The target is a bacterial fluoroacetyl-CoA thioesterase.

Target sequence: MKEVPADLQEELTIATTPEMGTTHLGPGRSFYSTPSLVGHIEALCLRMLSRFLDEGENSVGYRVEVKHLAPTPIGQRVTIRGRLVEADGRRFVFTVEAYNEGGVKIAEGLHERRVIDVSRFVERAASPR

Starting minibinder sequence: EELFDPDGGRADLRYEFDPDDFTRTLTLAWEDDDGRRNYARVRAEFDPDNDGDFRDVRIEANSDLDDDEEDYLVALLRRFYRLEFR

Backbone model:
């Protein structure tokens, strides 16, 4: 893998759509769901590392810890910010925050990823002992 | 029905991958409308013989879950598993 900058940070803006929302409150009352928020956080951090990977490498999520703090109606945009705070060999930890269009902080958390050799990782997964 | 996100923004989510035995654990914690703290946890192993799907699925919660709620947790764990390879 290539050297990752110690000050790596990026942002992702998402136009929320009905498939990203809760469904239990009836038509027209859907909110950006926690699973969608966490999935977008993972996607951002995956993308942040992708530029530093060599051929045959990828990154794998080892831990997500996210607090979803406030609701966001579907149709609003969400901005997710990720910042690298730990880098140790092939292990990377990001802090993350998210905001809705009103400027309300809707999430905060941590995400840990590790860079792996895809062939070796798949082989070990097939034979975990 | 959503198991844990009634208002879309009052939940904590934790996902952990154990590299020693390739198990994955997803934990959700939320406060219901009565102010009670609830949780649900699903743990599974990777199953190479079933197209890479899960096996040995175990679910723990502080309340009884119906079949739809259990299916939702498994699907959610599977969603995060797939993100590991993107």
């Amino acid at each position: 893998m290539k050297e990752v900058p110690a000050d790596l940070q990026e942002e992702l803006t998402i136009a929320t759509t009905p498939e990203m929302g809760t469904t239990h409150l009836g038509p027209g009352r859907s909110f950006y769901s926690t699973p969608s928020l966490v999935g977008h956080i993972e996607a951002l951090c995956l993308r942040m590392l992708s530029r530093f990977l060599d051929e045959g490498e990828n990154s794998v999520g080892y831990r997500v810890e996210v607090k979803h703090l406030a609701p966001t109606p579907i149709g609003q945009r969400v901005t997710i910010r990720g910042r690298l705070v730990e880098a140790d060999g092939r292990r990377f930890v990001f802090t993350v925050e998210a905001y809705n269009e009103g400027g309300v902080k809707i999430a905060e958390g941590l995400h840990e990823r590790r860079v792996i050799d895809v062939s070796r990782f798949v082989e070990r997964a097939a034979s975990p002992r | 029905e959503e198991l844990f996100d009634p208002d879309g923004g009052r939940a904590d989510l934790r996902y952990e991958f154990d590299p020693d035995d390739f198990t994955r654990t997803l934990t959700l914690a939320w406060e219901d409308d009565d102010g009670r703290r609830n949780y649900a946890r699903v743990r599974a192993e990777f199953d190479p013989d079933n197209d890479g799907d899960f096996r040995d699925v175990r679910i723990e919660a502080n309340s009884d879950l119906d079949d739809d709620e259990e299916d939702y947790l498994v699907a959610l764990l599977r969603r995060f598993y797939r993100l590991e390879f993107r």

All structures and outcomes here come from computed predictions, not from measurements.

The first trial applies Phe17Tyr and Asp20Trp to the starting binder, which is the reference until a variant surpasses it. Binder Phe17 lies against target Tyr62 and Phe121, while Asp20 grazes target Pro128. The pair is expected to reduce affinity and is dropped. Tyr17 leaves target Phe121 and hydrogen-bonds to Glu42, Trp20 meets target Phe121 and Arg124, and the binder shifts. That movement may explain why distant contacts with target His24 disappear.

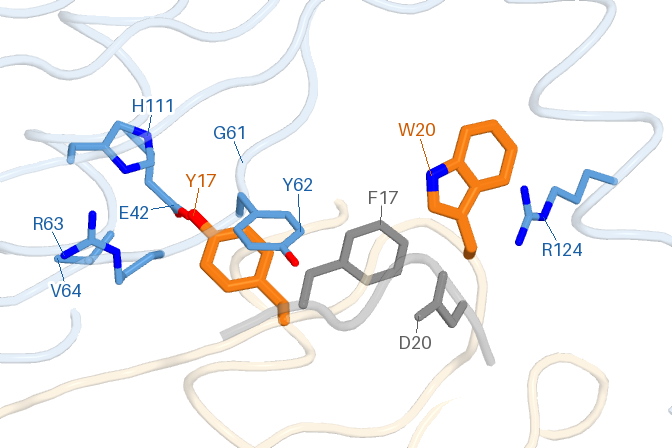
Phe17Tyr and Asp20Trp near target Glu42, Tyr62 and Arg124, with old side chains gray, new ones orange and target residues blue. The close-ups each come from a single predicted structure, whose polar contacts are dashed; a bond that most other predictions lack is treated as absent in the text.

Next come Tyr15Arg, in the binder's first strand, and Phe85Ser, in its helix. The original rings touch target Val64 and Phe121, respectively. This variant is predicted to bind much more weakly. Its placement is too uncertain to assign contacts, although replacing aromatic rings with polar groups beside hydrophobic partners is a plausible cause.

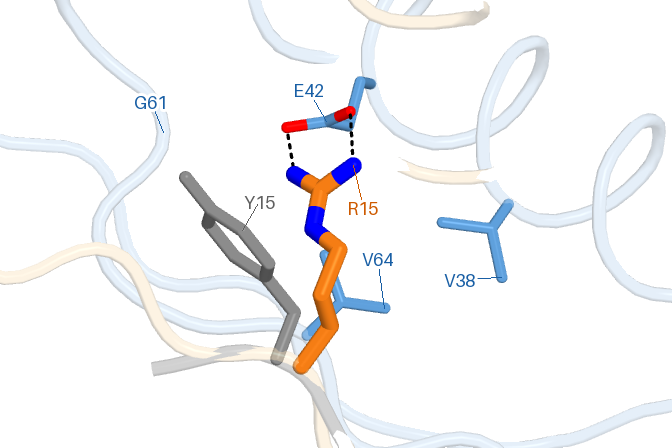
Tyr15Arg with target Val38, Glu42, Gly61 and Val64.

The third trial combines Asp7Ser and Ala11Val. Loop residue Asp7 brushes target His24, Phe31 and Pro71, and strand residue Ala11 forms a backbone hydrogen bond with target His68. The edits are expected to enhance affinity, and both enter the reference. Ser7 now rests on target Phe31, while Val11 keeps the backbone bond and reaches target Thr34. Closer packing probably helps, but neither edit can be credited alone.

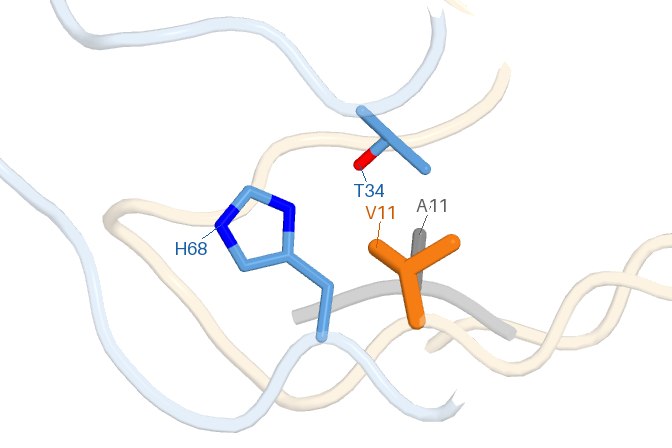
Ala11Val beside target Thr34 and His68.

Phe4Lys and Phe80Tyr alter a loop ring touching target Thr34 and Pro35 and a helix ring touching target Pro35 and Val38. Weaker binding is predicted, so the reference stands. Lys4 finds no lasting partner, and Tyr80 retains only target Val38. Both positions lose the proline, which suggests that this patch prefers nonpolar cover.

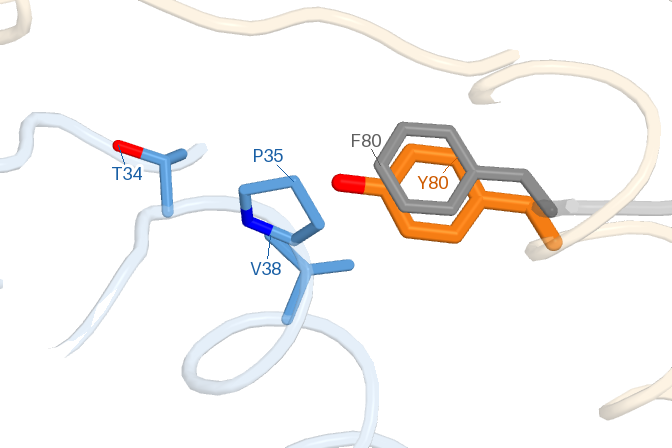
Phe80Tyr with target Thr34, Pro35 and Val38.

The fifth trial makes Tyr15Val and Leu83Val. Binder Tyr15 pairs its backbone with target Val64, and Leu83, in the helix, skims target Gly39 and Glu42. Predicted affinity is essentially unchanged, and neither edit is kept. Val15 preserves the pairing, while Val83 is only marginally in contact with target Glu42. Strand pairing uses main-chain atoms, which may be why a smaller, strand-friendly residue is tolerated.

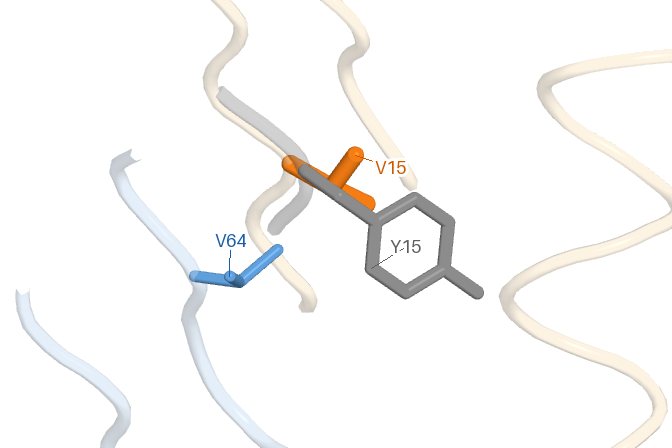
Tyr15Val opposite target Val64.

Tyr15Phe, tried alone, removes the hydroxyl from that same partner of target Val64. The design is predicted to bind more tightly and becomes the reference. The backbone bond persists, while farther away binder Glu2 gains contacts with target Thr22 and Thr23, and binder Pro6 with target Ala70. Local contacts do not explain the improvement, and the same Glu2 gains accompany the neutral fifth trial.

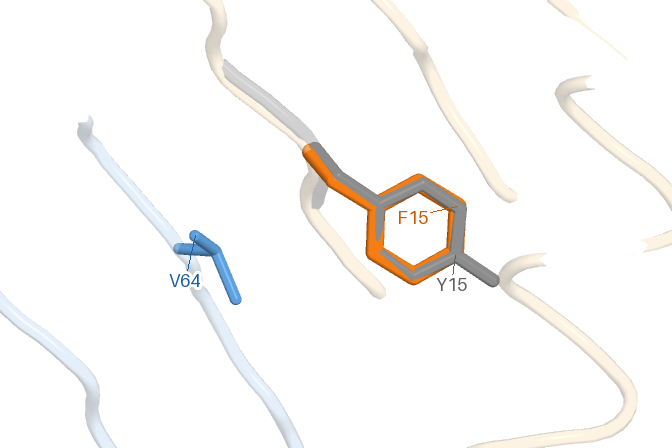
Tyr15Phe opposite target Val64.

Glu2Lys and Val11Gln follow. In the binder's N-terminal loop, Glu2 touches target Thr22 and hydrogen-bonds to Thr23 and His24; Val11 sits against target Thr34. Together the edits are expected to reduce affinity sharply. Lys2 holds only target His24, and Gln11 keeps its backbone bond but loses target Thr34. Charge reversal and the loss of valine's compact nonpolar surface could both contribute.

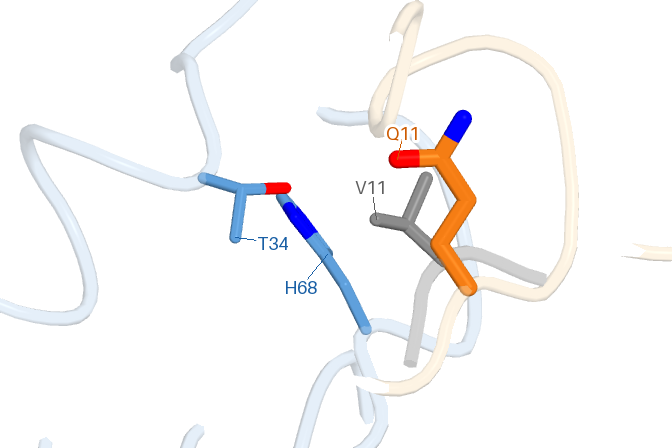
Val11Gln beside target Thr34 and His68.

The eighth trial pairs Asp12Glu with Leu83Ala. Strand residue Asp12 lightly contacts target Val66 and Lys67, and Leu83 in this reference lies against target Gly39 and Glu42. The prediction is weaker binding. Glu12 reaches target Lys67, but Ala83 scarcely meets the target, and binder Glu2 loses hydrogen bonds. The longer acid may not make up for these losses.

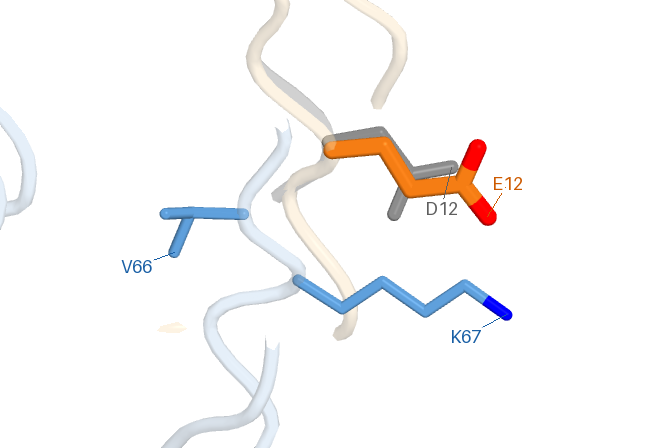
Asp12Glu with target Val66 and Lys67.

Arg10Lys changes a loop residue that lies along target Lys67 and Leu69, despite sharing the former's positive charge. This edit is expected to reduce affinity. Lys10 merely grazes target His68, and binder Glu2 and Pro6 lose contacts. Since the charge is preserved, arginine's reach and broad guanidinium group seem to be what matter.

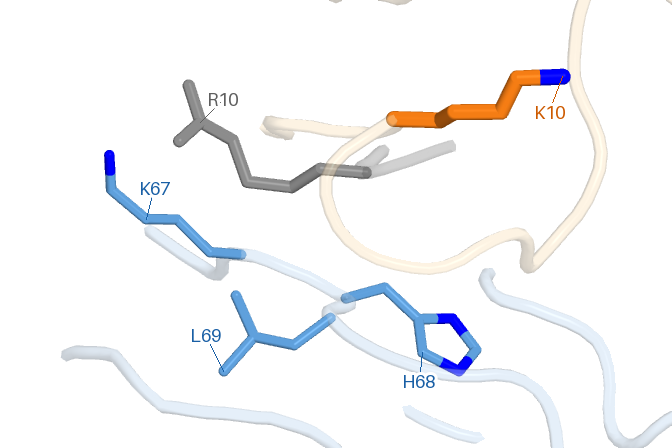
Arg10Lys near target Lys67, His68 and Leu69.

Phe85Trp enlarges the helix ring that touches target Phe121. Binding is predicted to stay about the same, so phenylalanine remains. Trp85 meets the same partner and adds no other, suggesting that the smaller ring already supplies the useful surface.

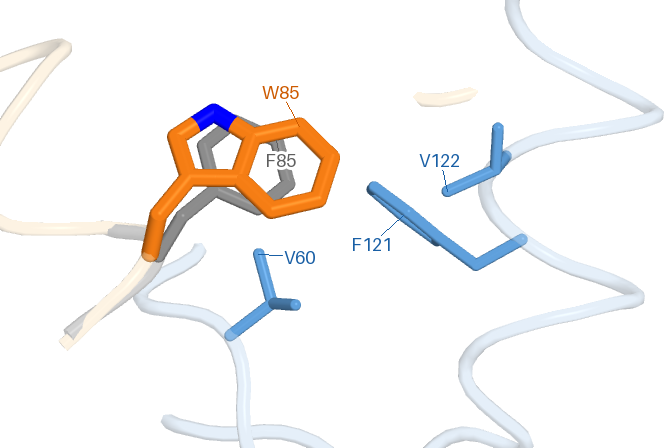
Phe85Trp with target Val60, Phe121 and Val122.

The eleventh trial introduces Val11Thr and Arg79Trp. Val11 contacts target Thr34, while helix residue Arg79 leans on target Pro35 and hydrogen-bonds to Ser36. A large reduction in affinity is expected. Thr11 loses target Thr34 despite its valine-like shape, and Trp79 keeps target Pro35 without the Ser36 bond. Binder Glu2 also loses contacts. Polarity at position 11 again looks unfavorable, though both polar replacements come with another edit.

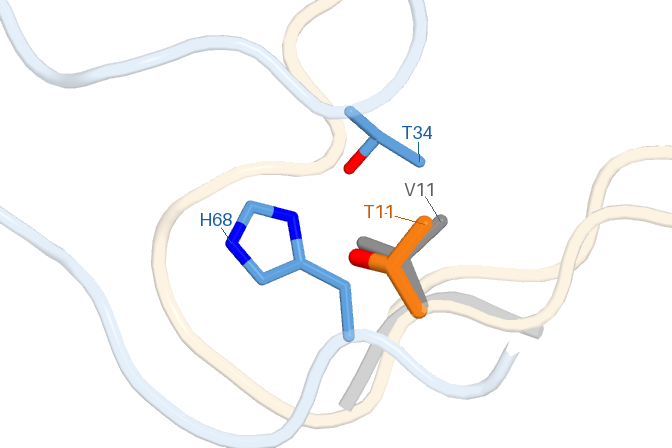
Val11Thr beside target Thr34 and His68.

Asp47Arg and Glu84Gln replace a loop residue with no stable target contact and a helix residue loosely adjoining target Glu42, Ser59, Val60, Gly61 and Arg113. Tighter binding is predicted, and both edits join the reference. Arg47 lies on target Ala125 and Pro128, although close to positively charged Arg129. Gln84 settles against target Val60 and Gly61, hydrogen-bonding to the Gly61 backbone and, through its own backbone, to target Arg113. A neutral amide may sit more comfortably near target Glu42, but either edit could supply the gain.

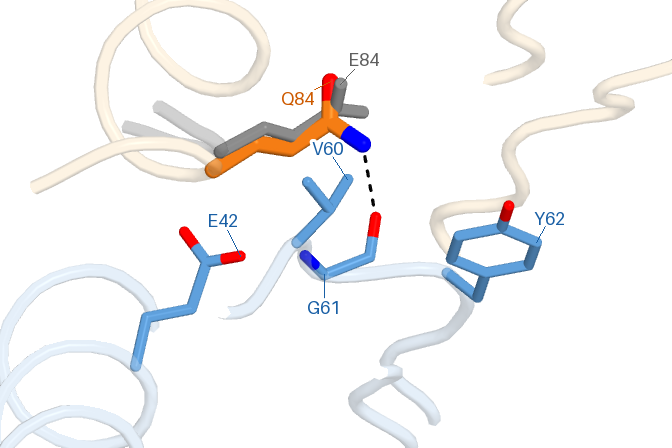
Glu84Gln among target Glu42, Val60, Gly61 and Tyr62.

The thirteenth trial makes the loop edits Phe4Ala and Asp21Glu. Phe4 covers target Thr34, and Asp21 just reaches target Arg129. The variant is predicted to bind more weakly. Neither replacement holds a target contact, and binder Glu2 loses interactions with target Thr22 and Thr23. The missing ring is a possible cause, though this pair cannot establish that.

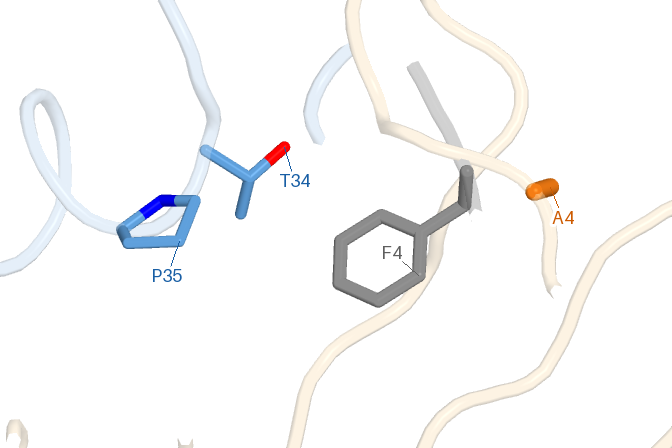
Phe4Ala, from the paired trial, near target Thr34 and Pro35.

Phe4Ala is then tried by itself, again removing the ring beside target Thr34. It too is expected to reduce affinity. Ala4 has no steady partner and the same Glu2 interactions vanish, so these losses do not require Asp21Glu. The ring probably both covers the target and helps position the surrounding loop.

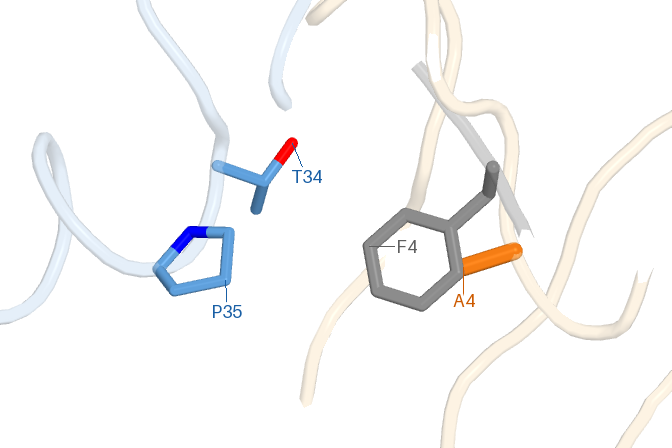
Phe4Ala alone, near target Thr34 and Pro35.

Ser7Phe places a ring in the same loop, where serine touches target Phe31. The resulting design is predicted to bind more weakly. Phe7 leaves that partner and only brushes target Thr22, Thr34 and His68, while binder Glu2 again loses contacts. The extra bulk seems to rearrange the loop.

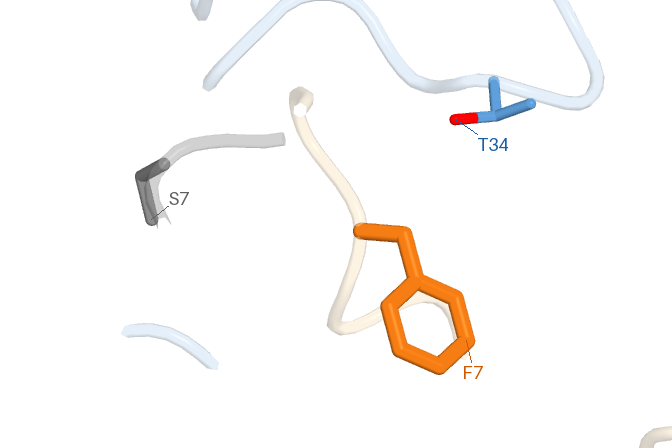
Ser7Phe near target Thr34, with the old binder superimposed on the new pose.

The sixteenth trial combines Glu2Arg and Arg14Ile. Glu2 spans target Thr22 to His24, hydrogen-bonding to Thr23 and His24, and strand residue Arg14 forms a salt bridge with target Glu65. Reduced affinity is expected. Arg2 retains only packing against target His24, and Ile14 touches target Glu65 without pairing charges. A new salt bridge from binder Glu16 to target Arg63 apparently fails to compensate.

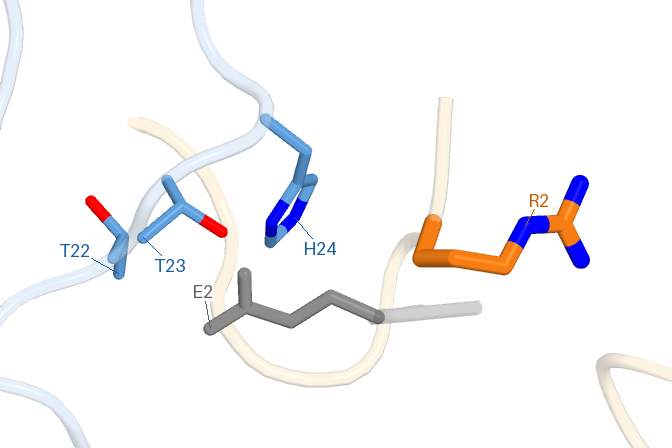
Glu2Arg with target Thr22, Thr23 and His24.

Arg10Gly removes the side chain lying along target Lys67 and Leu69, while Glu45Asp shortens a third-strand residue with no regular target partner. The combination is predicted to bind more weakly. Asp45 gains a salt bridge to target Arg129, but Gly10 only skims target His68, and binder Glu2 loses hydrogen bonds. As with lysine, losing arginine's packing may unsettle the loop.

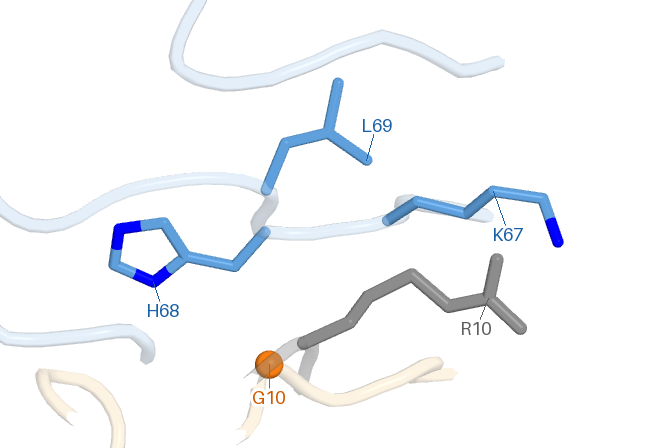
Arg10Gly near target Lys67, His68 and Leu69.

The eighteenth trial makes Phe22Arg and Pro48Leu. Second-strand Phe22 rests against target Phe121, Arg124 and Ala125, and loop residue Pro48 also meets Ala125. Little change in affinity is predicted, and the reference is retained. Arg22 gives up target Phe121 but hydrogen-bonds to the backbones of target Arg124 and Ser127, while Leu48 keeps Ala125. The new polar bonds may offset contacts lost here and elsewhere.

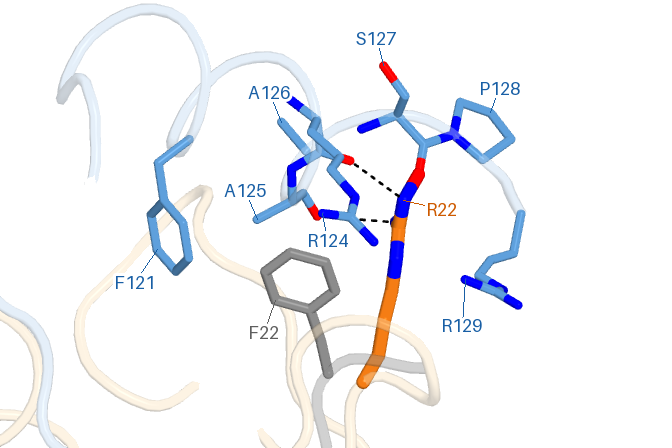
Phe22Arg with target Phe121, Arg124, Ala125 and Ser127.

The best design overall comes from the twelfth trial and carries Asp7Ser, Ala11Val, Tyr15Phe, Asp47Arg and Glu84Gln. It is predicted to bind much more tightly than the start, with a confidently modelled interface.

Final sequence: EELFDPSGGRVDLRFEFDPDDFTRTLTLAWEDDDGRRNYARVRAEFRPDNDGDFRDVRIEANSDLDDDEEDYLVALLRRFYRLQFR

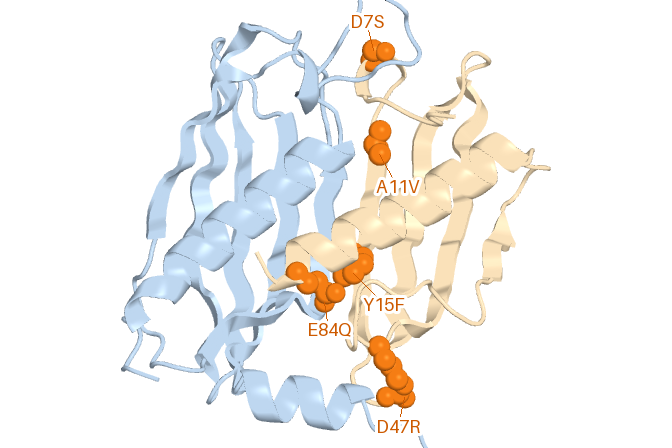
The whole final complex, with the target pale blue, the binder pale orange and side chains that differ from the start as orange spheres.

The predictions favor a binder strand whose positions 11, 13, 15 and 17 pair with the backbones of target His68, Val66, Val64 and Tyr62. Valine suits position 11, phenylalanine suits 15 and 17, and Arg14 complements target Glu65. In the preceding loop, they favor hydrogen-bonding Glu2, aromatic Phe4, small Ser7 and long Arg10. Along the binder's helix, the preferred pattern is Arg79 bonding to target Ser36, nonpolar Phe80 and Leu83 over the target helix, neutral Gln84 beside target Gly61, and an aromatic ring at 85 against target Phe121. Binder positions 22 and 48 appear more tolerant.

Single edits give the clearest predicted warnings: avoid removing the ring at binder position 4, adding one at 7, or treating lysine as equivalent to arginine at 10. Paired edits argue more tentatively against positive charge at 2, polar side chains at 11, added hydroxyls at 17 and 80, and combining Arg15 with Ser85.